# Shaping an antibody interface against Immunity protein 51

The target is Immunity protein 51 from Methylobacteriaceae, or possibly one domain of it.

Target sequence: MAAGPSTDRETYAPFILGRSLLLVDPGLTAKAGIFRRRTGWIGNGYDWQSVATTVLTMRHPDMSGRIAFDSSADMFVARGDPADLIILAGAMRTAYHDDGLLTDVLSRAVLD

The binder is an antibody Fv, with residues numbered sequentially along each chain.

Starting design: VH: DVQLQESGPSLVKPSQTLSLTCSVTGDSVTSDVWSWIRKFPGNRLEYMGYVNNAGKANYNPSLKSRISITRDTSKNQYYLDLNSVTTEDTATYYCANRQFEYWGQGTLVTVSA VL: DIVLTQSPATLSVTPGNSVSLSCRASQSVKDILHWYQQKSHESPRLLIKYATELESGIPSRFRGRGRGTRFRLSINSVETEDFGMYFCQQIYDRPYTFGGGTKLEIK

In silico complex, binder last:
């Protein structure tokens, strides 16, 4: 029976869902190879923010104005209401673990 | 097969705006991120900024109040405008794609009264 | 800004000998460091990307290594066409920066 904070961490791995949605190393750079197939992408925190922006535009346009970002080269950070972050965390985890989907999202993304 | 070519004046007076064009052939200006770089006398290189695949720019903070990078998709060109130049802006100016595999030949711009 | 410090400023070498050029970053840039060659009156030429990946068309006598803050470019058996300026560059974090360069010249 699933319960408690550790279930939430495992559910969205490698993203960490708390008051914010986070991606840090080693999960952050583990997908760098997919990013680097495209000109200008290196797979840093800013690039994962571009993935998040694209996912919101594609799948959750109503949410896009409610999500704020505070990413750096070393970290992806999204802030928003808990319910919105749960939806975003699920979408980001799905893109993370599906190389074809991540590639498609990047083909539509704007480099920040 | 991608080629970049800088064009613009070779001499600009202090306080004026330095304006350069980069013409891109063999690729669309909308399919990459396009940069401006300059090389000062003494071989120091400075990354000035870029315009991304959506037409939004990012600038070196040291230039932020003076620099503009824009593009024209119908002409397949992108541009550098550097306002309020001084003699310290004398440099060879290069355009390049984001991965720096393609560079223009460079154009020397001298800022002199 | 991430400062890249290249050393030595000038390196004199007899063709046929091997050399190694240093680039040190003021903070970690992971492997996001590139190397360029620039000869007089030419544009920079990309040699090595991501610290170790040889660019297509670059001779195998060029080799990059390093990660984090310390990087080296090696040229095994220098040829006469190798003389010129060498720059390192990071694109890990904004603003992107270059090293001050190393001049490779004939001894």
């Amino acid at each position: 029976m699933a319960a408690g904070p550790s279930t939430d961490r495992e559910t969205y791995a490698p993203f960490i869902l708390g008051r914010s949605l986070l991606l840090v190393d080693p999960g952050l750079t583990a997908k760098a190879g997919i990013f680097r197939r495209r000109t200008g992408w290196i797979g840093n925190g800013y690039d994962w923010q571009s993935v998040a922006t694209t996912v919101l535009t594609m799948r959750h346009p109503d949410m896009s104005g409610r999500i704020a970002f505070d990413s750096s080269a070393d970290m992806f950070v999204a802030r928003g209401d808990p319910a919105d972050l749960i939806i975003l965390a699920g979408a980001m985890r799905t893109a993370y673990h599906d190389d074809g989907l991540l590639t498609d999202v990047l083909s539509r993304a704007v480099l920040d | 097969d991608v080629q970049l070519q800088e064009s613009g004046p070779s001499l600009v007076k202090p306080s004026q705006t330095l304006s350069l064009t980069c013409s891109v052939t063999g690729d669309s200006v909308t399919s990459d991120v396009w940069s401006w770089i300059r090389k000062f006398p003494g071989n120091r290189l400075e990354y000035m900024g870029y315009v991304n695949n959506a037409g939004k720019a990012n600038y070196n903070p040291s230039l932020k109040s003076r620099i503009s990078i824009t593009r024209d998709t119908s002409k397949n060109q992108y541009y550098l405008d550097l306002n309020s130049v001084t003699t310290e802006d004398t440099a060879t100016y290069y355009c390049a794609n984001r991965q720096f595999e393609y560079w223009g030949q460079g154009t020397l711009v001298t800022v002199s009264a | 800004d991430i400062v890249l410090t290249q050393s030595p400023a000038t390196l004199s070498v007899t063709p046929g000998n091997s050399v190694s050029l240093s680039c040190r970053a003021s903070q970690s840039v992971k492997d996001i460091l590139h190397w360029y060659q620039q000869k007089s009156h030419e544009s920079p030429r990309l040699l090595i990307k991501y610290a170790t990946e040889l660019e297509s068309g670059i001779p195998s006598r060029f080799r990059g290594r390093g990660r984090g803050t310390r990087f080296r470019l090696s040229i095994n058996s220098v040829e006469t066409e190798d003389f010129g300026m060498y720059f390192c560059q990071q694109i890990y974090d904004r603003p992107y920066t270059f090293g001050g360069g190393t001049k490779l010249e004939i001894k």

The site on the target includes helix residues Thr29, Arg36 and Tyr46, loop residues Asp25, Thr39 to Ile42, Asn44, Ala73 and Asp74, and a tail running from Val110 to Asp112. All structures and binding effects here come from computational prediction, not laboratory measurement. Each trial makes one swap in the parent, the best design up to that point.

## The heavy-chain loops and the target's tail

Q: Heavy-chain Val33, in CDR-H1, rests against the target's Leu111. How does valine 33 to isoleucine rate for affinity: positive, negative or null?

A: Null, the prediction suggests, so valine stays. Isoleucine meets the same leucine, and its extra carbon appears to add little to an existing hydrophobic contact.

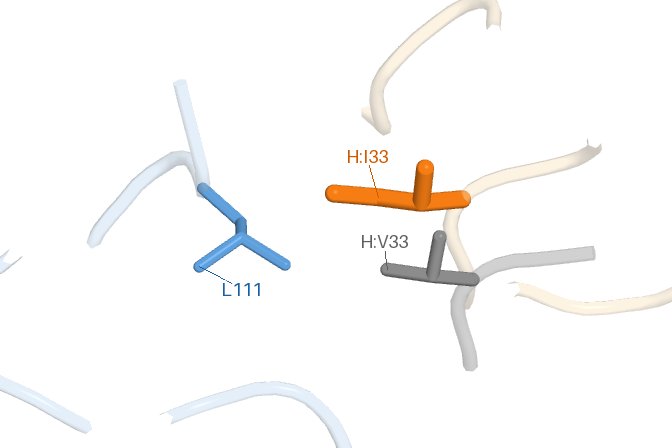
Heavy-chain valine 33 to isoleucine beside the target's Leu111, with the old side chain gray, the new one orange and target residues blue. Only one of the repeated predictions is pictured each time, with dashes for its possible hydrogen bonds; the text follows the consensus of the predictions, so the two can differ.

Q: Heavy-chain Asn53, in CDR-H2, hydrogen-bonds to the target's backbone at Ala109 and Leu111. Does asparagine 53 to leucine improve or worsen binding?

A: It is predicted to worsen it and is dropped. The variant has no reliable placement on the target. A branched, nonpolar side chain may sit poorly beside these polar backbone groups.

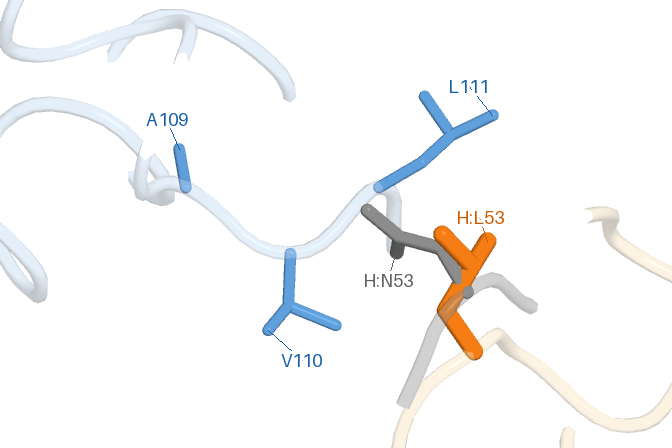
Heavy-chain asparagine 53 to leucine, with the target's Ala109, Val110 and Leu111.

Q: Heavy-chain Arg98, in CDR-H3, lies against the target's Gly40 and Leu111 and hydrogen-bonds to the Gly40 backbone. Is the arginine 98 to phenylalanine variant a worse binder than the parent?

A: Yes, it is modelled as worse, and arginine remains. The complex is too uncertain to read contacts from, but a rigid ring may not fit where a flexible side chain does.

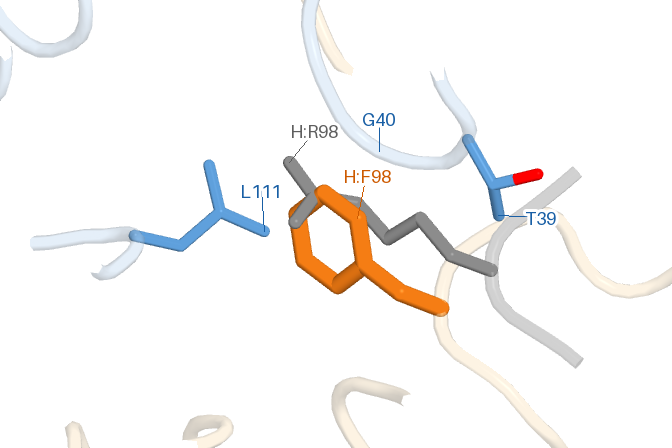
Heavy-chain arginine 98 to phenylalanine, with the target's Thr39, Gly40 and Leu111.

Q: Heavy-chain Asp32, in CDR-H1, only grazes the target's Thr39. Is aspartate 32 to threonine an upgrade or a downgrade?

A: A predicted upgrade, and this variant becomes the parent. Threonine brushes Thr39, Gly40 and Leu111, too lightly to explain the gain. Removing a negative charge near uncharged target residues may be what helps.

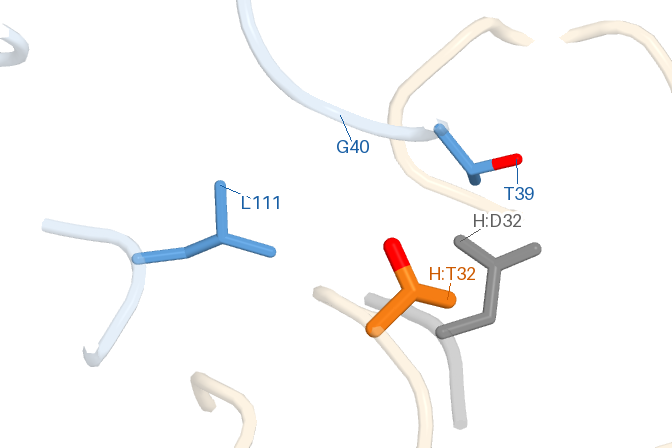
Heavy-chain aspartate 32 to threonine, with the target's Thr39, Gly40 and Leu111.

## CDR-L3 and CDR-H2 around Asp74 and Asp112

Q: Light-chain Arg94, in CDR-L3, leans on the target's Tyr46, forms a salt bridge with Asp112 and hydrogen-bonds to that residue's backbone. Would arginine 94 to tyrosine bind better or worse than the parent?

A: Far worse, by prediction, so it is discarded. No trustworthy binding arrangement emerges. Tyrosine has no positive charge to offer the acidic end of the target, which is a likely cause.

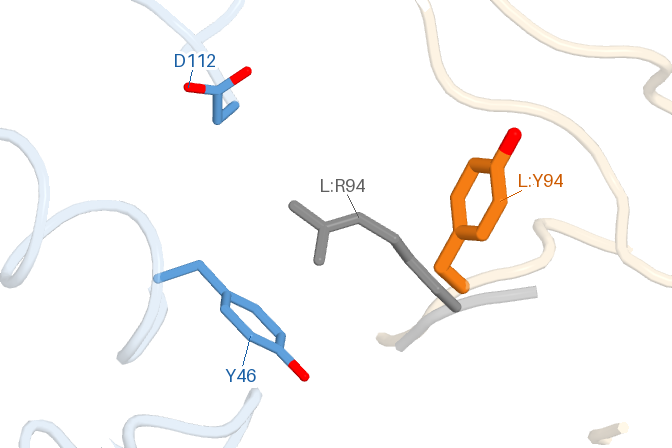
Light-chain arginine 94 to tyrosine, with the target's Tyr46 and Asp112.

Q: Light-chain Tyr92, also in CDR-L3, sits against the target's Ala73 and Asp74 and hydrogen-bonds to Asp74. Is tyrosine 92 to tryptophan positive, negative or null for affinity?

A: Strongly positive in the model, making this the new parent. Tryptophan keeps those contacts, extends over Thr29 and Asn44, and hydrogen-bonds to Asn44 through its own backbone. The larger ring system probably covers this patch more fully while still supplying a hydrogen-bond donor.

Salt bridges also appear from light-chain Lys30 to the target's Asp74 and from light-chain Glu53 to its Arg36, while heavy-chain Asn53 loses its bond to Ala109.

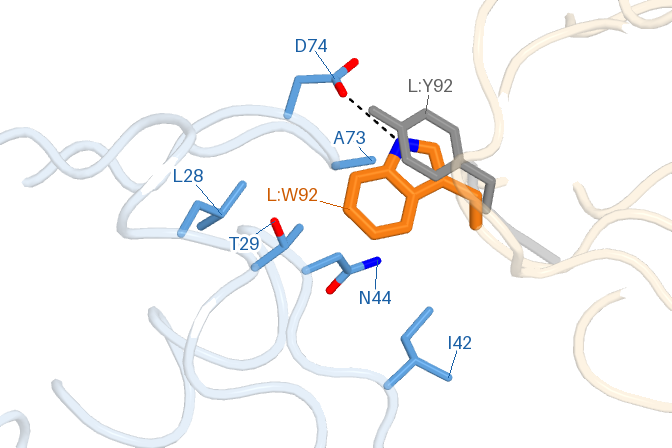
Light-chain tyrosine 92 to tryptophan, with target residues including Thr29, Asn44, Ala73 and Asp74.

Q: Heavy-chain Tyr50, in CDR-H2, makes only faint contact with the target's Asp112 in this parent. Does tyrosine 50 to tryptophan help or hurt binding?

A: Neither; the computed effect is neutral, and tyrosine is retained. Tryptophan lies more fully against Asp112, but extra ring surface seems to be worth little beside a charged residue.

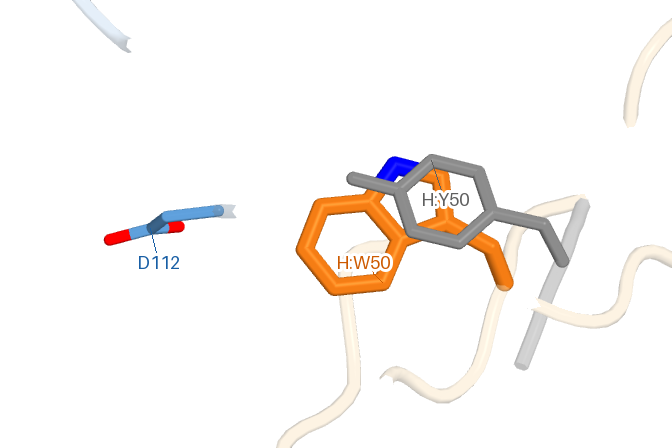
Heavy-chain tyrosine 50 to tryptophan, with the target's Asp112.

Q: Light-chain Arg94 here contacts the target's Tyr46 and hydrogen-bonds to the Asp112 backbone. Does arginine 94 to leucine leave a worse binder than the parent?

A: Yes, a much worse one in the prediction, so arginine stays. Leucine finds no lasting contact, probably because it is shorter and has no polar tip. Heavy-chain Asn53 settles against the target's Leu111, but light-chain Glu53 loses its salt bridge with Arg36.

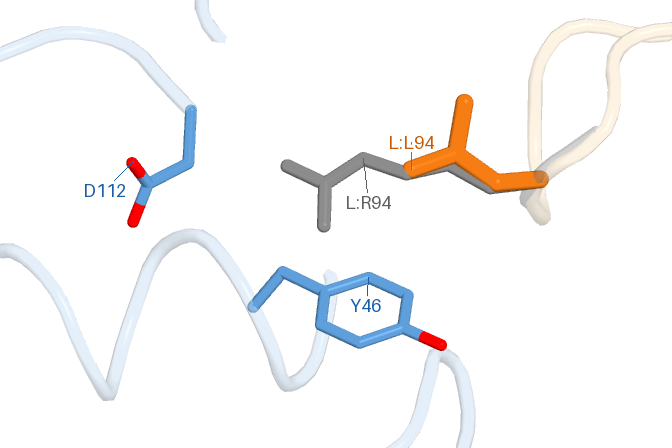
Light-chain arginine 94 to leucine, with the target's Tyr46 and Asp112.

Q: Heavy-chain Asn52, in CDR-H2, hydrogen-bonds to the backbone of the target's Leu111. For binding, is asparagine 52 to aspartate a step up or down?

A: A large predicted step down, and it is not kept. The shape hardly changes, but the new negative charge sits close to the target's Asp112. Repulsion, together with the loss of the amide's hydrogen-bond donor, likely accounts for it.

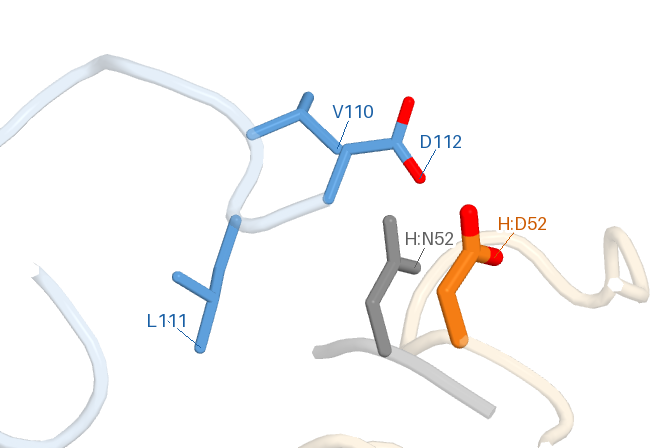
Heavy-chain asparagine 52 to aspartate, with the target's Val110, Leu111 and Asp112.

Q: Light-chain Trp92 covers the target's Thr29, Asn44, Ala73 and Asp74, with hydrogen bonds to Asn44 and Asp74. Would tryptophan 92 to threonine bind more or less tightly than the parent?

A: It is expected to bind far less tightly, so tryptophan remains. Threonine just skims Asn44 and Ala73 and seems too small to span the patch. The salt bridge from light-chain Glu53 to the target's Arg36 goes too, and new contacts from heavy-chain Asn53 to Ala109, Val110 and Leu111 do not compensate.

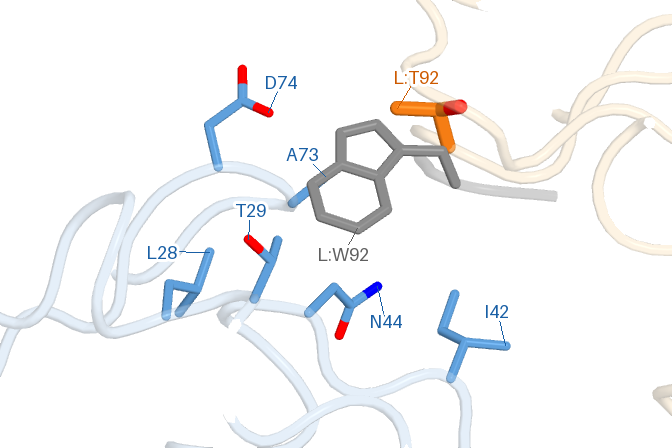
Light-chain tryptophan 92 to threonine, with target residues including Thr29, Asn44, Ala73 and Asp74.

## Both chains along the tail

Q: Heavy-chain Asn53 now hydrogen-bonds to the target's backbone at Leu111. How does asparagine 53 to serine rate for affinity?

A: Positive, according to the model, and it joins the parent. Serine itself has only glancing contact with Val110. However, heavy-chain Asn52 gains a hydrogen bond to the target's Asp112, heavy-chain Arg98 meets Leu111, and light-chain Tyr50 meets Ile42. Since leucine fares worse here, a small polar residue may let its neighbours settle better.

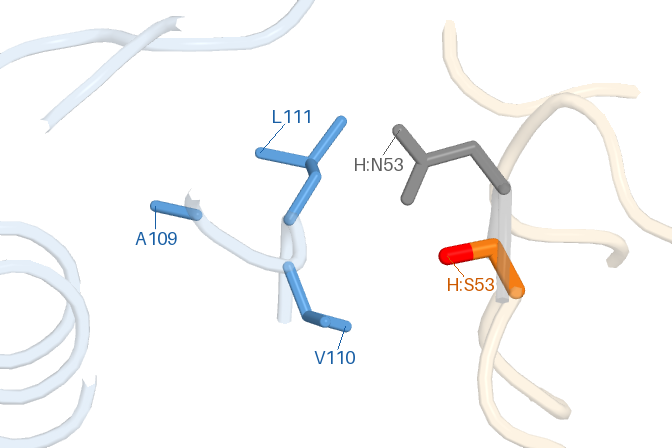
Heavy-chain asparagine 53 to serine, with the target's Ala109, Val110 and Leu111.

Q: Heavy-chain Tyr50 now rests on the target's Asp112 and hydrogen-bonds to it. Does tyrosine 50 to arginine improve or worsen binding?

A: Neither; it looks neutral in the prediction, and the parent stands. Despite its opposite charge, arginine scarcely reaches Asp112. Heavy-chain Val33 gains contact with that aspartate while light-chain Arg94 loses its bond to the aspartate's backbone, so the changes may cancel.

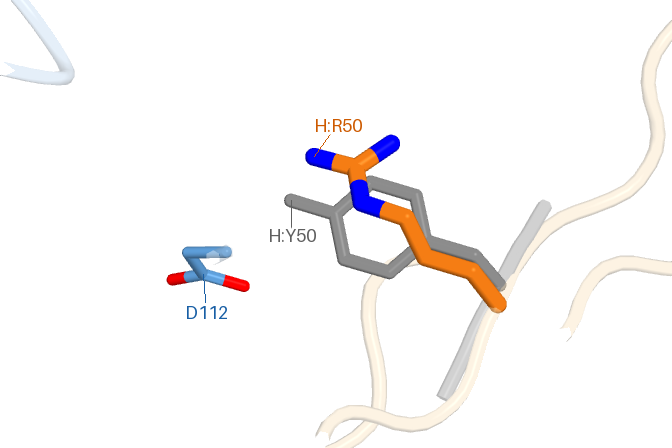
Heavy-chain tyrosine 50 to arginine, with the target's Asp112.

Q: Light-chain Arg94 lies on the target's Tyr46 and holds Asp112 by both salt bridge and backbone hydrogen bond. Is the arginine 94 to serine variant worse than the parent?

A: Yes, its predicted binding is far worse, and it is set aside. Serine makes no stable contact, suggesting that polarity without reach or charge is insufficient. Heavy-chain Arg98 gains packing against the target's Gly40, while light-chain Tyr50 loses Ile42.

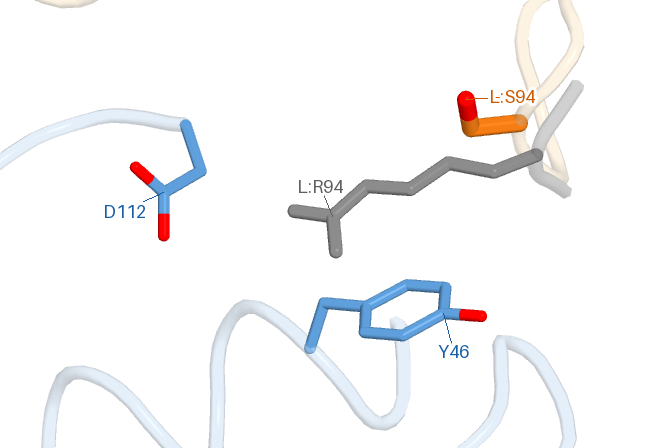
Light-chain arginine 94 to serine, with the target's Tyr46 and Asp112.

Q: With light-chain Arg94 making those same contacts to Tyr46 and Asp112, is arginine 94 to lysine an upgrade or a downgrade?

A: A sideways move, as modelled, so arginine is kept. Lysine preserves the Tyr46 contact and the bond to the Asp112 backbone, though not the salt bridge. Set beside tyrosine, leucine and serine, it suggests that a long, positive side chain matters more than that particular bridge.

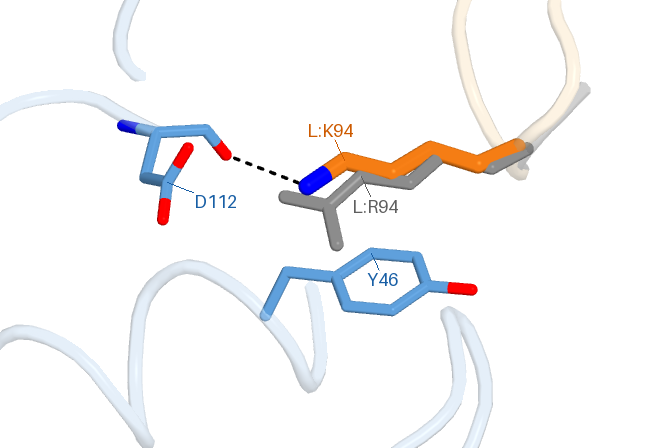
Light-chain arginine 94 to lysine, with the target's Tyr46 and Asp112.

## Contacts at Gly40, Ile42, Val110 and Asn44

Q: Heavy-chain Arg98 hydrogen-bonds to the target's Gly40 backbone and touches Leu111. Would arginine 98 to serine bind better or worse than the parent?

A: About the same, the model predicts, and the swap is not adopted. Serine has no persistent contact, while light-chain Trp92 picks up the target's Ile42. Arginine's contacts thus look dispensable, and phenylalanine's cost in an earlier parent may come from its rigid bulk.

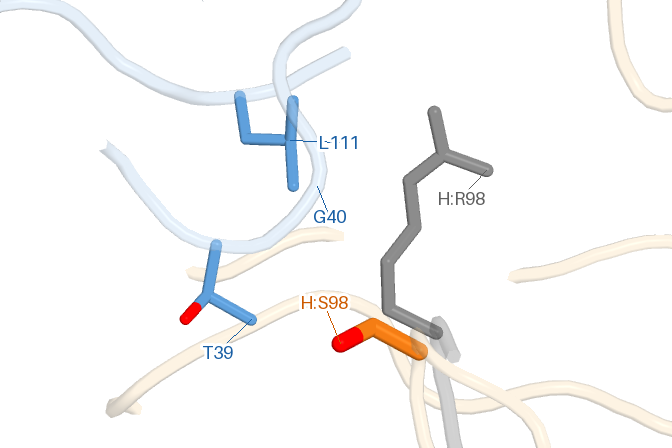
Heavy-chain arginine 98 to serine, with the target's Thr39, Gly40 and Leu111.

Q: Light-chain Tyr50, in CDR-L2, lies against the target's Arg36 and Ile42. Is tyrosine 50 to proline positive, negative or null for affinity?

A: Null by prediction, leaving the parent unchanged. Proline keeps no regular contact with the target, so the ring's packing apparently contributes little.

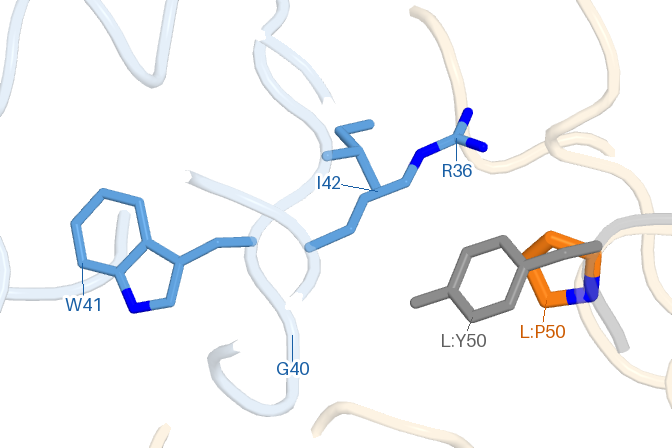
Light-chain tyrosine 50 to proline, with the target's Arg36, Gly40, Trp41 and Ile42.

Q: Heavy-chain Ala54, in CDR-H2, sits against the target's Val110. Does alanine 54 to glycine strengthen or weaken binding?

A: Neither, in the computed comparison, so alanine stays. Glycine hardly meets Val110, which suggests that the methyl group is a minor contributor.

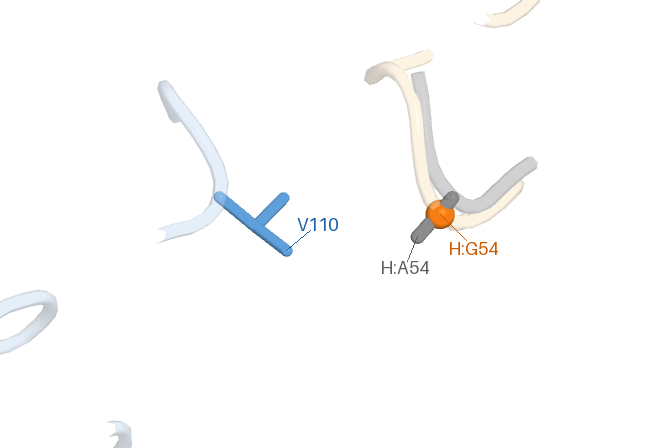
Heavy-chain alanine 54 to glycine, with the target's Val110.

Q: Light-chain Trp92 packs against the target's Asn44, Ala73 and Asp74 and hydrogen-bonds to Asn44 and Asp74. Is the tryptophan 92 to tyrosine variant worse than the parent?

A: Yes, it is predicted to be worse, and tryptophan is retained. Tyrosine keeps the hydrogen bonds but packs only against Ala73, and light-chain Tyr50 loses the target's Ile42. This points to broader coverage as tryptophan's advantage.

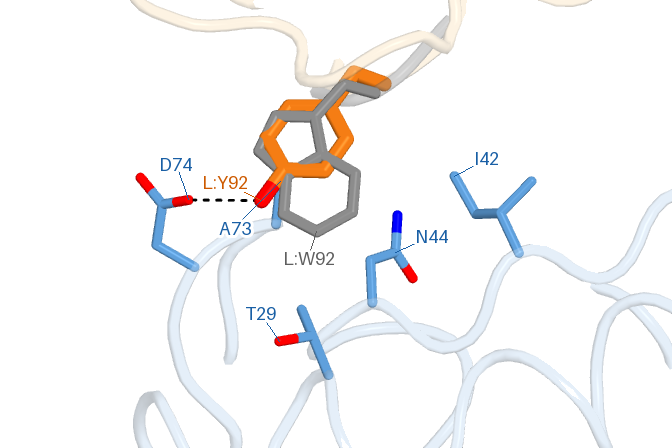
Light-chain tryptophan 92 to tyrosine, with target residues including Asn44, Ala73 and Asp74.

## The whole interface

The best design carries heavy-chain aspartate 32 to threonine, heavy-chain asparagine 53 to serine and light-chain tyrosine 92 to tryptophan. It is predicted to bind far better than the starting design, with a confidently modelled interface.

Final design: VH: DVQLQESGPSLVKPSQTLSLTCSVTGDSVTSTVWSWIRKFPGNRLEYMGYVNSAGKANYNPSLKSRISITRDTSKNQYYLDLNSVTTEDTATYYCANRQFEYWGQGTLVTVSA VL: DIVLTQSPATLSVTPGNSVSLSCRASQSVKDILHWYQQKSHESPRLLIKYATELESGIPSRFRGRGRGTRFRLSINSVETEDFGMYFCQQIWDRPYTFGGGTKLEIK

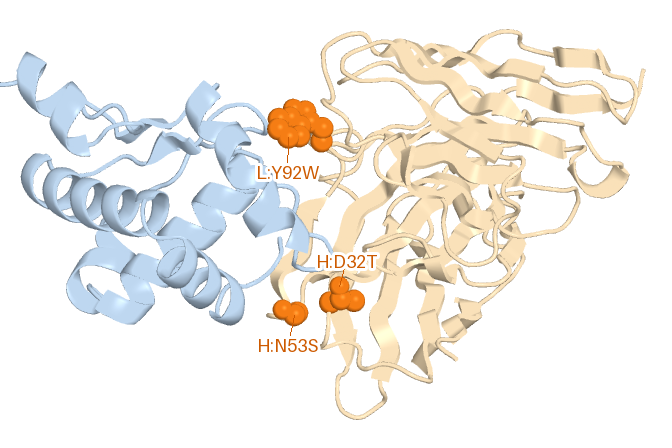
The final complex, with the target pale blue, the binder pale orange and side chains that differ from the start as orange spheres.

The predictions favor a binder anchored by CDR-L3. Light-chain position 92 needs a large aromatic that covers the target's Asn44, Ala73 and Asp74, with tryptophan ahead of tyrosine and far ahead of threonine. Light-chain position 94 needs arginine or lysine, reaching along Tyr46 to Asp112. Salt bridges from light-chain Lys30 to the target's Asp25 and light-chain Asp31 to its Arg36 also feature, though no trial tests them.

Near the target's tail, the predictions favor neutral, polar heavy-chain residues: threonine at 32, asparagine at 52 and serine at 53. Heavy-chain positions 33, 50 and 54 and light-chain position 50 tolerate the swaps tried, and heavy-chain position 98 accepts serine. The features to avoid are a negative charge beside the target's Asp112, an uncharged residue at light-chain 94, a small one at light-chain 92, and nonpolar bulk at heavy-chain 53 or 98.